Student: The target is a CENP-V/GFA domain-containing protein from Roseobacteraceae.

Target sequence: MALDVSGKCMCGAVSYSASVAEPELGACHCSMCRRWSGGVYLGVAIKPDAIRFEGNDNIQVFKSSPWAERAFCKTCGSNLYYRVTAPGEHHGIYHIGAGTMDDQKGLTLSQQLFIDQKPSGYSFAETTTDLTQAQVEALFGGAAET

Starting binder: GLSGLSLDEKVDAFEEAMQAIMENEMRRAAEEGGPSEEAMERLMRRMMSPMRNARQDLPELFMEFMRRLMQ

Predicted structure:
């Protein structure tokens, strides 16, 4: 059952509303996500036709790899999402940062990606599907590139 | 990435990933008090999505995976 969500950057210049088909959080431990977010990136996958943004002029996009782009608010710096740009089934999917959501009720941490790159100093308590880089890439091909 | 791996190594990683998904869903169902209709539907969705993705985006890997299953 889909979950309706909304969120915004820290300053409010960018906001969105969306419908989440799979109401789950994924933790990404890859080096790109850690460098970008300052820690583990907790994202929610949202299909491109299920999200609407307001304040698009304030969204700054950085093409972080041939397969993905990352976006932040150019006024306050809040990271907003990464989006898959590689062709394939995942093309165009947004991975919205859970920290931008107004309310996270109904979301469960279900996956940890790139677990072989996770710093040793912390762990999540939840039962999750933990995938190494090779396993992520085998499931997602180019769409999972860091 | 996977570009430096043989086809066999890529399929090994795929099989390991599929098993990790299944094991997690079994642990989750146990924590929820045993298998339910919702848990079984979730498992099916989570197993079928990688299969569909591989068929569409990674056809060589998919065909080798299927060949192993038929043995």
């Amino acid at each position: 059952m889909a979950l309706d969500v909304s969120g915004k950057c820290m300053c409010g210049a960018v906001s969105y509303s969306a419908s989440v088909a799979e109401p789950e959080l994924g933790a990404c431990h890859c080096s790109m996500c850690r460098r970008w977010s300052g820690g583990v990136y907790l994202g929610v996958a949202i299909k491109p036709d299920a999200i609407r943004f307001e304040g698009n002029d304030n969204i700054q996009v950085f093409k972080s790899s041939p397969w993905a782009e990352r976006a932040f608010c150019k006024t306050c710096g809040s990271n907003l999402y990464y989006r898959v740009t590689a062709p394939g089934e995942h093309h165009g999917i947004y991975h919205i940062g859970a920290g931008t959501m107004d309310d996270q009720k109904g979301l469960t941490l279900s996956q940890q990606l790139f677990i072989d790159q996770k710093p040793s100093g912390y762990s999540f308590a939840e039962t999750t599907t933990d995938l190494t880089q090779a396993q992520v890439e085998a499931l997602f091909g180019g769409a999972a590139e860091t | 990435g996977l570009s430096g791996l043989s086809l066999d190594e890529k399929v090994d990683a795929f099989e390991e990933a599929m098993q990790a998904i299944m094991e997690n869903e079994m642990r989750r169902a146990a924590e929820e008090g045993g298998p339910s209709e919702e848990a079984m539907e979730r498992l099916m969705r989570r197993m079928m999505s990688p299969m569909r993705n591989a068929r569409q985006d990674l056809p060589e890997l998919f065909m080798e995976f299927m060949r192993r299953l038929m043995q």

Tutor: Every structure and every effect on binding here is a computational judgment of a predicted interface, not a measurement.

Student: How does the first trial, I21E in the binder's first helix, compare with the start?

Tutor: It ranks far lower. I21 rests against the target's L139, and with glutamate the binder has no reliable placement. A charge is probably poorly tolerated beside that hydrophobic leucine. The start remains the template, the best design so far.

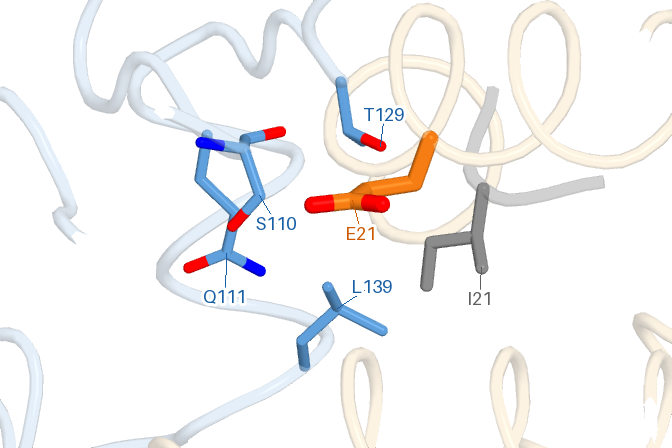
I21E overlaid on the template's pose, with the old side chain gray, the new one orange, and target residues S110, Q111, T129 and L139 blue. The close-ups each come from a single predicted structure, whose polar contacts are dashed; the text counts only contacts that most of the models share.

Student: What about A17L, one turn earlier?

Tutor: That is a large predicted loss. A17 lies against the target's Q135 and L139, whereas the leucine variant cannot be positioned with confidence. The space may fit only a small side chain.

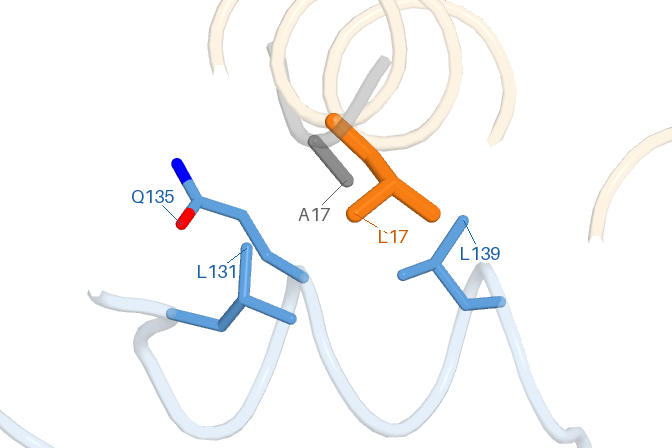
A17L overlaid on the template's pose, near target L131, Q135 and L139.

Student: And E31D, further along that helix?

Tutor: The rank is about the same, so the template stays. The shorter aspartate gives up a hydrogen bond to target T127, which suggests that bond contributes little.

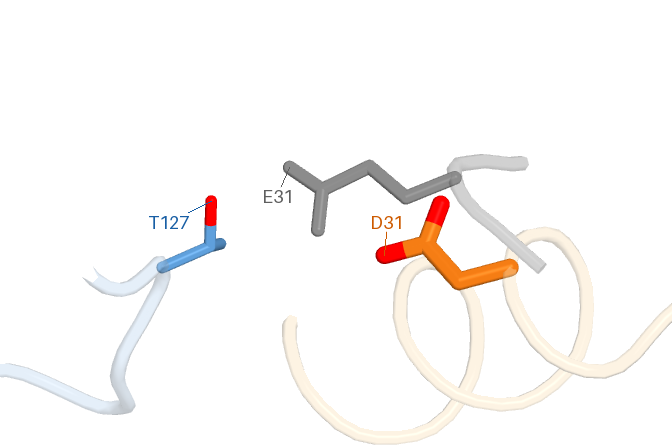
E31D beside target T127.

Student: What happens with D57Q and L58Y, where the second helix runs into a loop?

Tutor: The pair ranks higher and enters the template. D57 has no stable partner, while Q57 meets target G88. Y58 keeps leucine's contact with target G141 and adds hydrogen bonds to the G141 and G142 backbone. The binder's N53 also gains a bond to the backbone of target E89. Neither mutation can be credited alone.

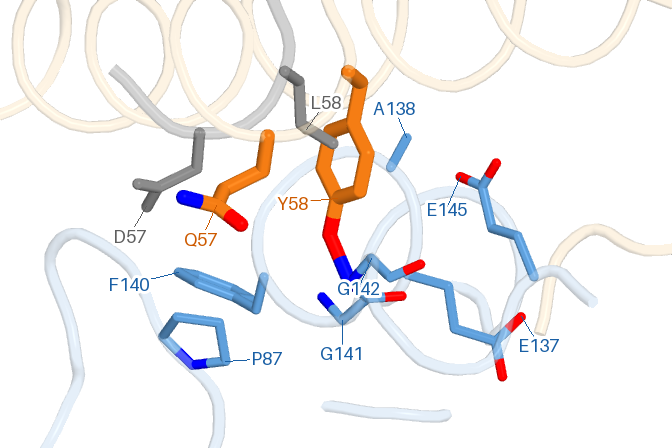
D57Q and L58Y near target P87, G141 and G142.

Student: Suppose R52Y, in the second helix, comes with Y58R?

Tutor: They are predicted to impair binding, and neither is kept. R52's salt bridge to target E89 gives way to a glancing tyrosine contact, and binder N53 loses its hold on E89. R58 bonds to the target backbone at E137, A138 and L139 instead of G141 and G142. Either change could be responsible.

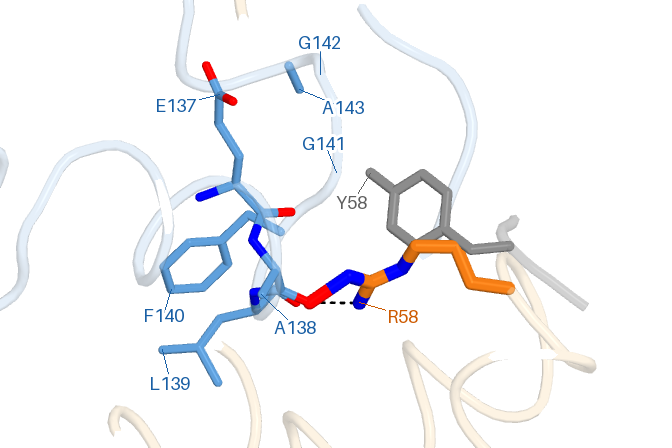
Y58R beside the target stretch from E137 to A143.

Student: How does A13V fare in the first helix?

Tutor: It is a predicted gain and carries forward. Valine covers target A134 and Q135 as alanine does, perhaps more fully. Binder M18 now reaches target L139, although E16 loses its grip on target Q135, and Y58 its bond to G142.

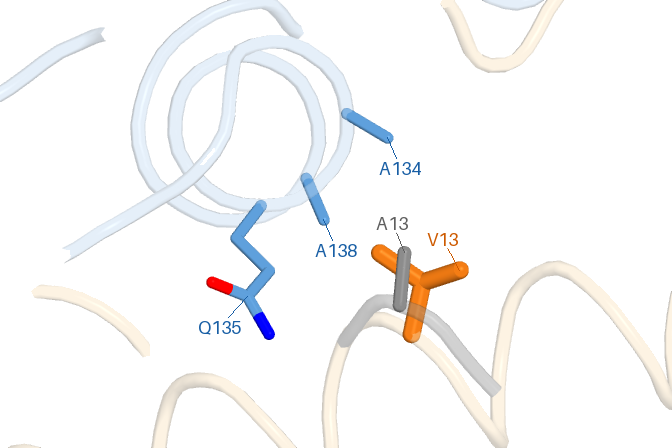
A13V with target A134, Q135 and A138.

Student: What does S3E do in the binder's opening loop?

Tutor: The ranking hardly moves, and serine stays. Neither side chain makes lasting contact with the target.

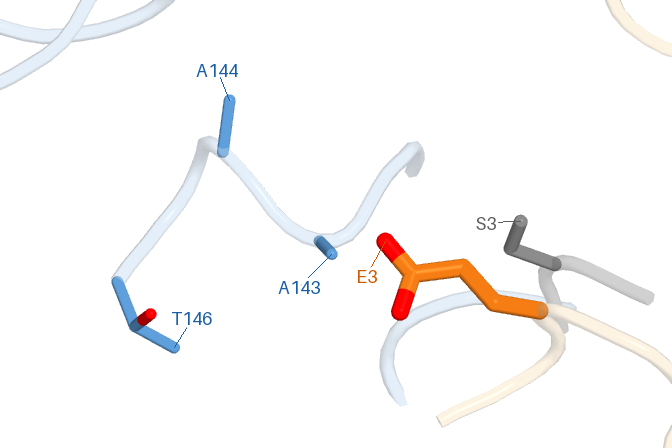
S3E with target A143, A144 and T146.

Student: And R46K, in the second helix?

Tutor: It ranks higher and joins the template. Arginine forms salt bridges with target E22 and E24, while lysine keeps only the link to E24. Both suit this acidic patch, and the contacts do not explain the preference for lysine.

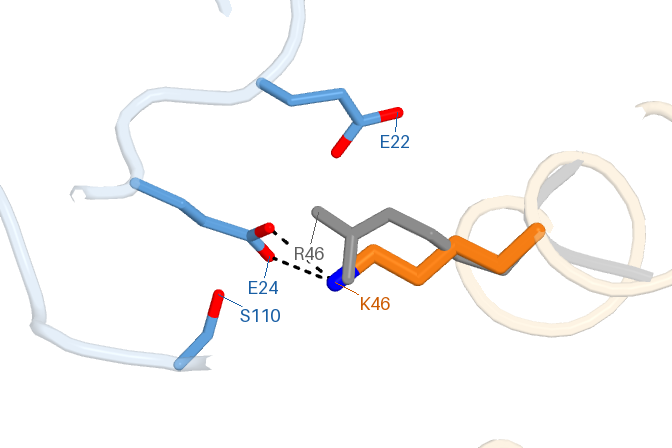
R46K with target E22, E24 and S110.

Student: What comes of L61M, in the third helix?

Tutor: Predicted binding is essentially unchanged, so leucine stays. Methionine grazes target A138, where leucine has no regular contact. Elsewhere, binder S49 gains a hydrogen bond to target E89, while R52 and N53 lose some contacts.

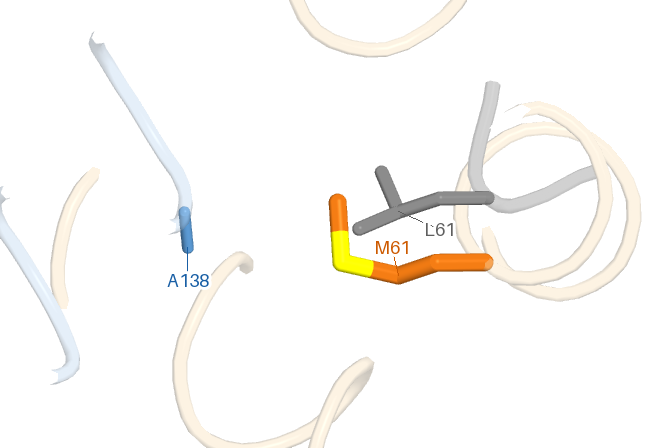
L61M beside target A138.

Student: How about L2G in the opening loop with N24M in the first helix?

Tutor: This trial ranks lower and is set aside. Glycine loses all of L2's contacts with target A134, E137 and A138. Methionine lies along target T127 to T129 but lacks asparagine's hydrogen bonds to T129 and the S110 backbone. Lost packing, lost polar bonds or both may account for it.

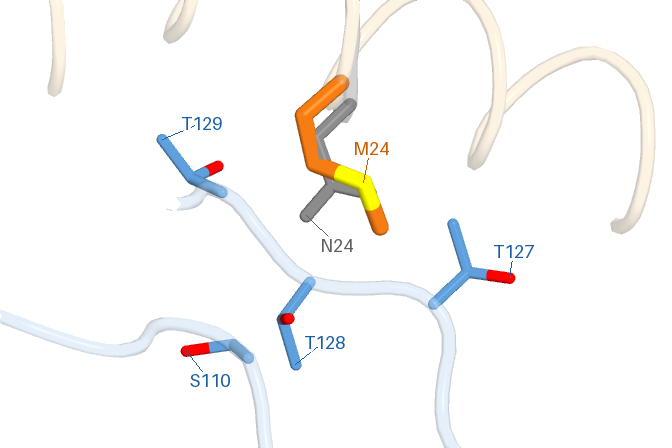
N24M with target S110, T127, T128 and T129.

Student: What about the neighbouring mutations E16T and A17F?

Tutor: Together they are predicted to impair binding severely, leaving no dependable pose. E16 only brushes target Q135, while A17 is tucked against Q135 and L139. Given A17L, crowding by phenylalanine is the likelier cause, though this trial does not isolate it.

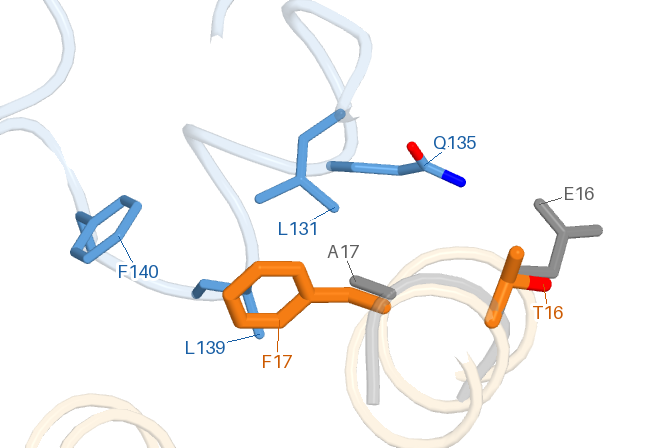
E16T and A17F overlaid on the template's pose, near target L131, Q135, L139 and F140.

Student: And L2N combined with I21H?

Tutor: The predicted loss is large, and the template stands. L2 normally lies on target A134, E137 and A138, and I21 on L139, but this variant's placement is uncertain. More polar side chains plausibly suit these largely nonpolar contacts poorly, echoing I21E.

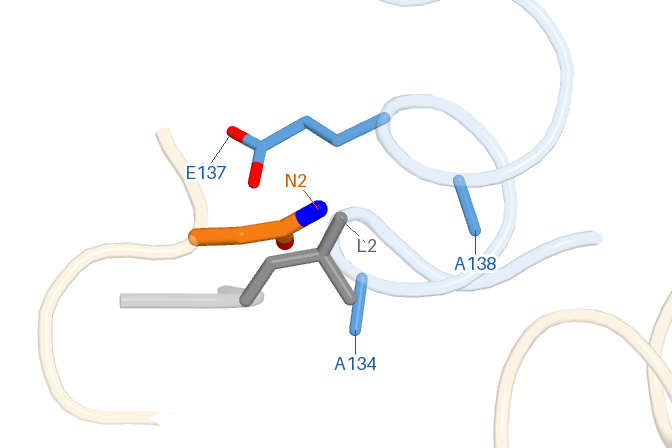
L2N with target A134, E137 and A138.

Student: What do Q57V and Y58M do?

Tutor: They are predicted to improve binding, and both enter the template. Like glutamine, V57 only skims target P87 and G88, now with G141 too. M58 keeps tyrosine's packing against target A138 and G141. Binder N53 and Q56 gain contacts with target H90 and G88 respectively, while binder N24 loses its bond to target S110. The benefit may come from how the neighbours settle.

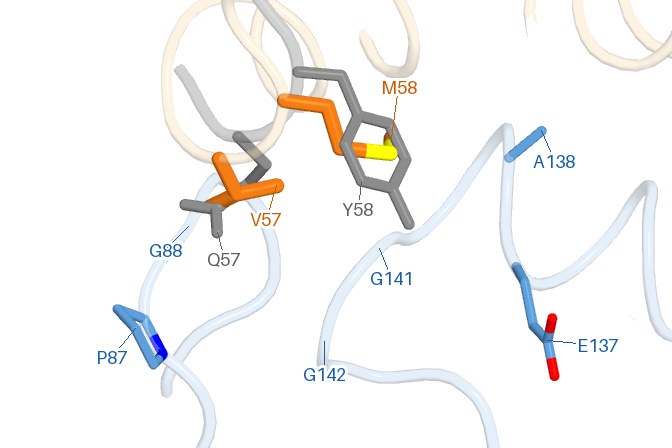
Q57V and Y58M with target P87, G88, A138 and G141.

Student: What if those second-helix neighbours change, through N53M and Q56E?

Tutor: The result is a predicted loss, so both are dropped. Methionine still touches target E89, H90 and F140 but cannot reproduce asparagine's hydrogen bonds to the backbone of E89, L139 and F140. E56 also lets go of target G88. The missing bonds are a plausible cause, but Q56E may share the blame.

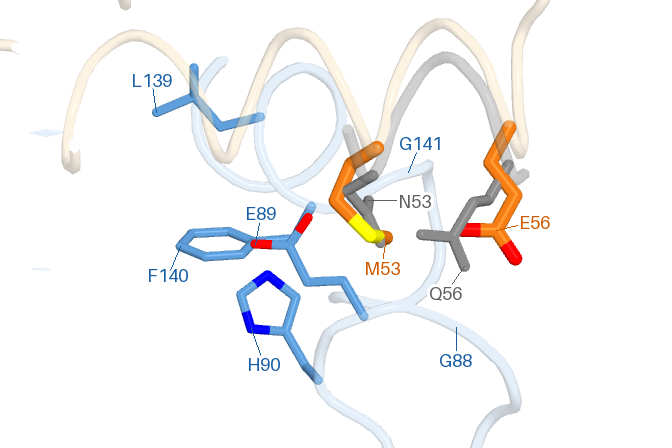
N53M and Q56E with target G88, E89, H90, L139 and F140.

Student: How does A17V compare?

Tutor: It ranks far below the template. Valine still meets target Q135 and L139, and binder E16 regains a hydrogen bond to Q135, but binder F14, M18 and I21 all lose contact with L139. Even modest extra bulk seems to prise this hydrophobic cluster away.

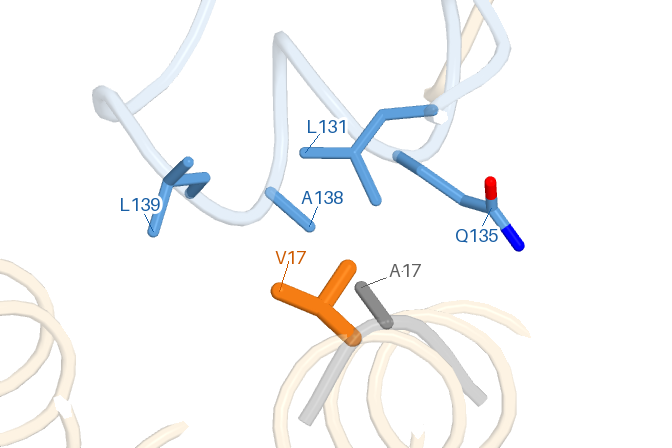
A17V with target L131, Q135, A138 and L139.

Student: And M58N, in the loop?

Tutor: It comes out about level, and methionine stays. Asparagine gives up the packing against target A138 and G141, so those contacts appear dispensable in this template.

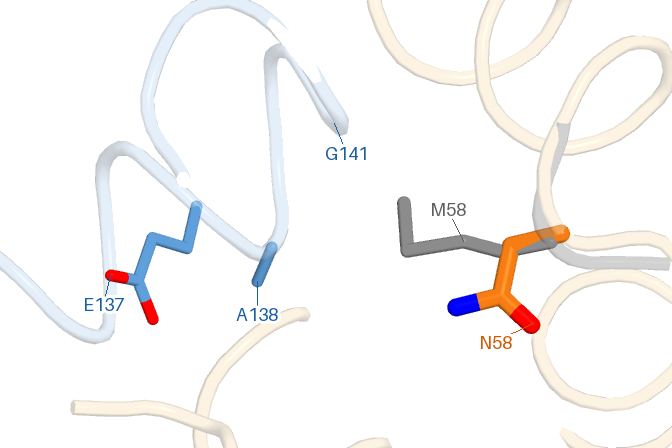
M58N with target E137, A138 and G141.

Student: What does R52N do?

Tutor: It makes little predicted difference and is not adopted. Asparagine still leans on target E89 without the salt bridge. Losing that bridge alone therefore seems unlikely to explain the earlier result for R52Y with Y58R.

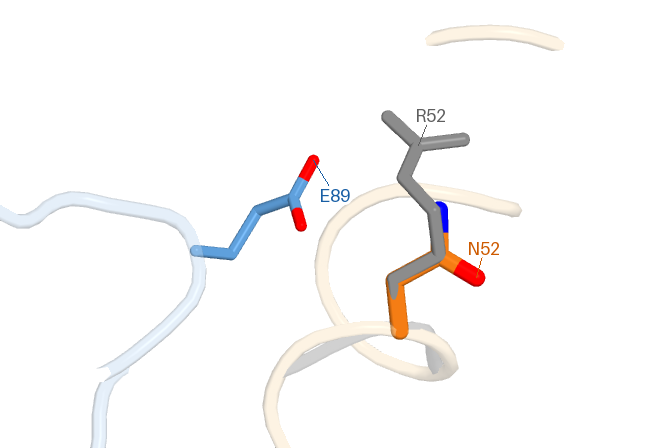
R52N beside target E89.

Student: Which design ranks highest overall?

Tutor: The template carrying A13V, R46K, D57V and L58M relative to the start. It ranks far above the starting binder, with a confidently predicted interface.

Final binder: GLSGLSLDEKVDVFEEAMQAIMENEMRRAAEEGGPSEEAMERLMRKMMSPMRNARQVMPELFMEFMRRLMQ

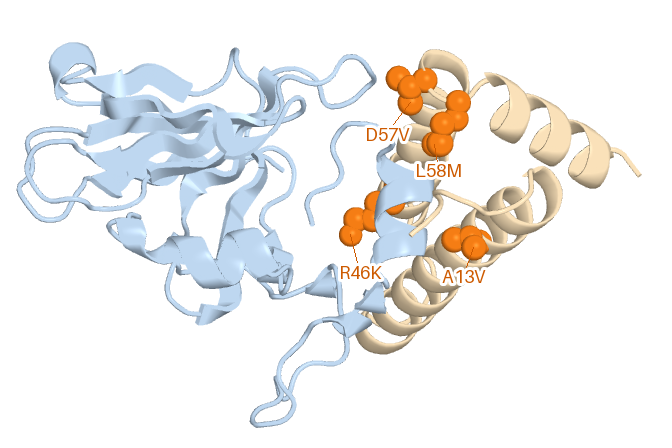
The final complex, with the target pale blue, the binder pale orange, and side chains that differ from the start as orange spheres.

Student: So what does this target want from a binder?

Tutor: Above all, the predictions favor a close hydrophobic fit around target L139, supplied by binder F14, A17, M18, I21 and P50. Position 17 does best as alanine and position 21 as nonpolar isoleucine. Binder V13 and L2 extend that packing along the target's helix.

Around this core, they favor asparagines at binder positions 24 and 53, which hydrogen-bond to target T129 and to the backbone of E89, L139 and F140 respectively, although that evidence comes from paired mutations. Positive side chains at binder positions 28, 45 and 46 face target E22 and E24, with lysine preferred to arginine at 46. Valine and methionine are favored as a pair at 57 and 58, while positions 3, 31, 52, 58 and 61 each tolerate the single mutation tried.

The predictions argue most strongly against extra bulk at position 17 and against charged or polar side chains at position 21.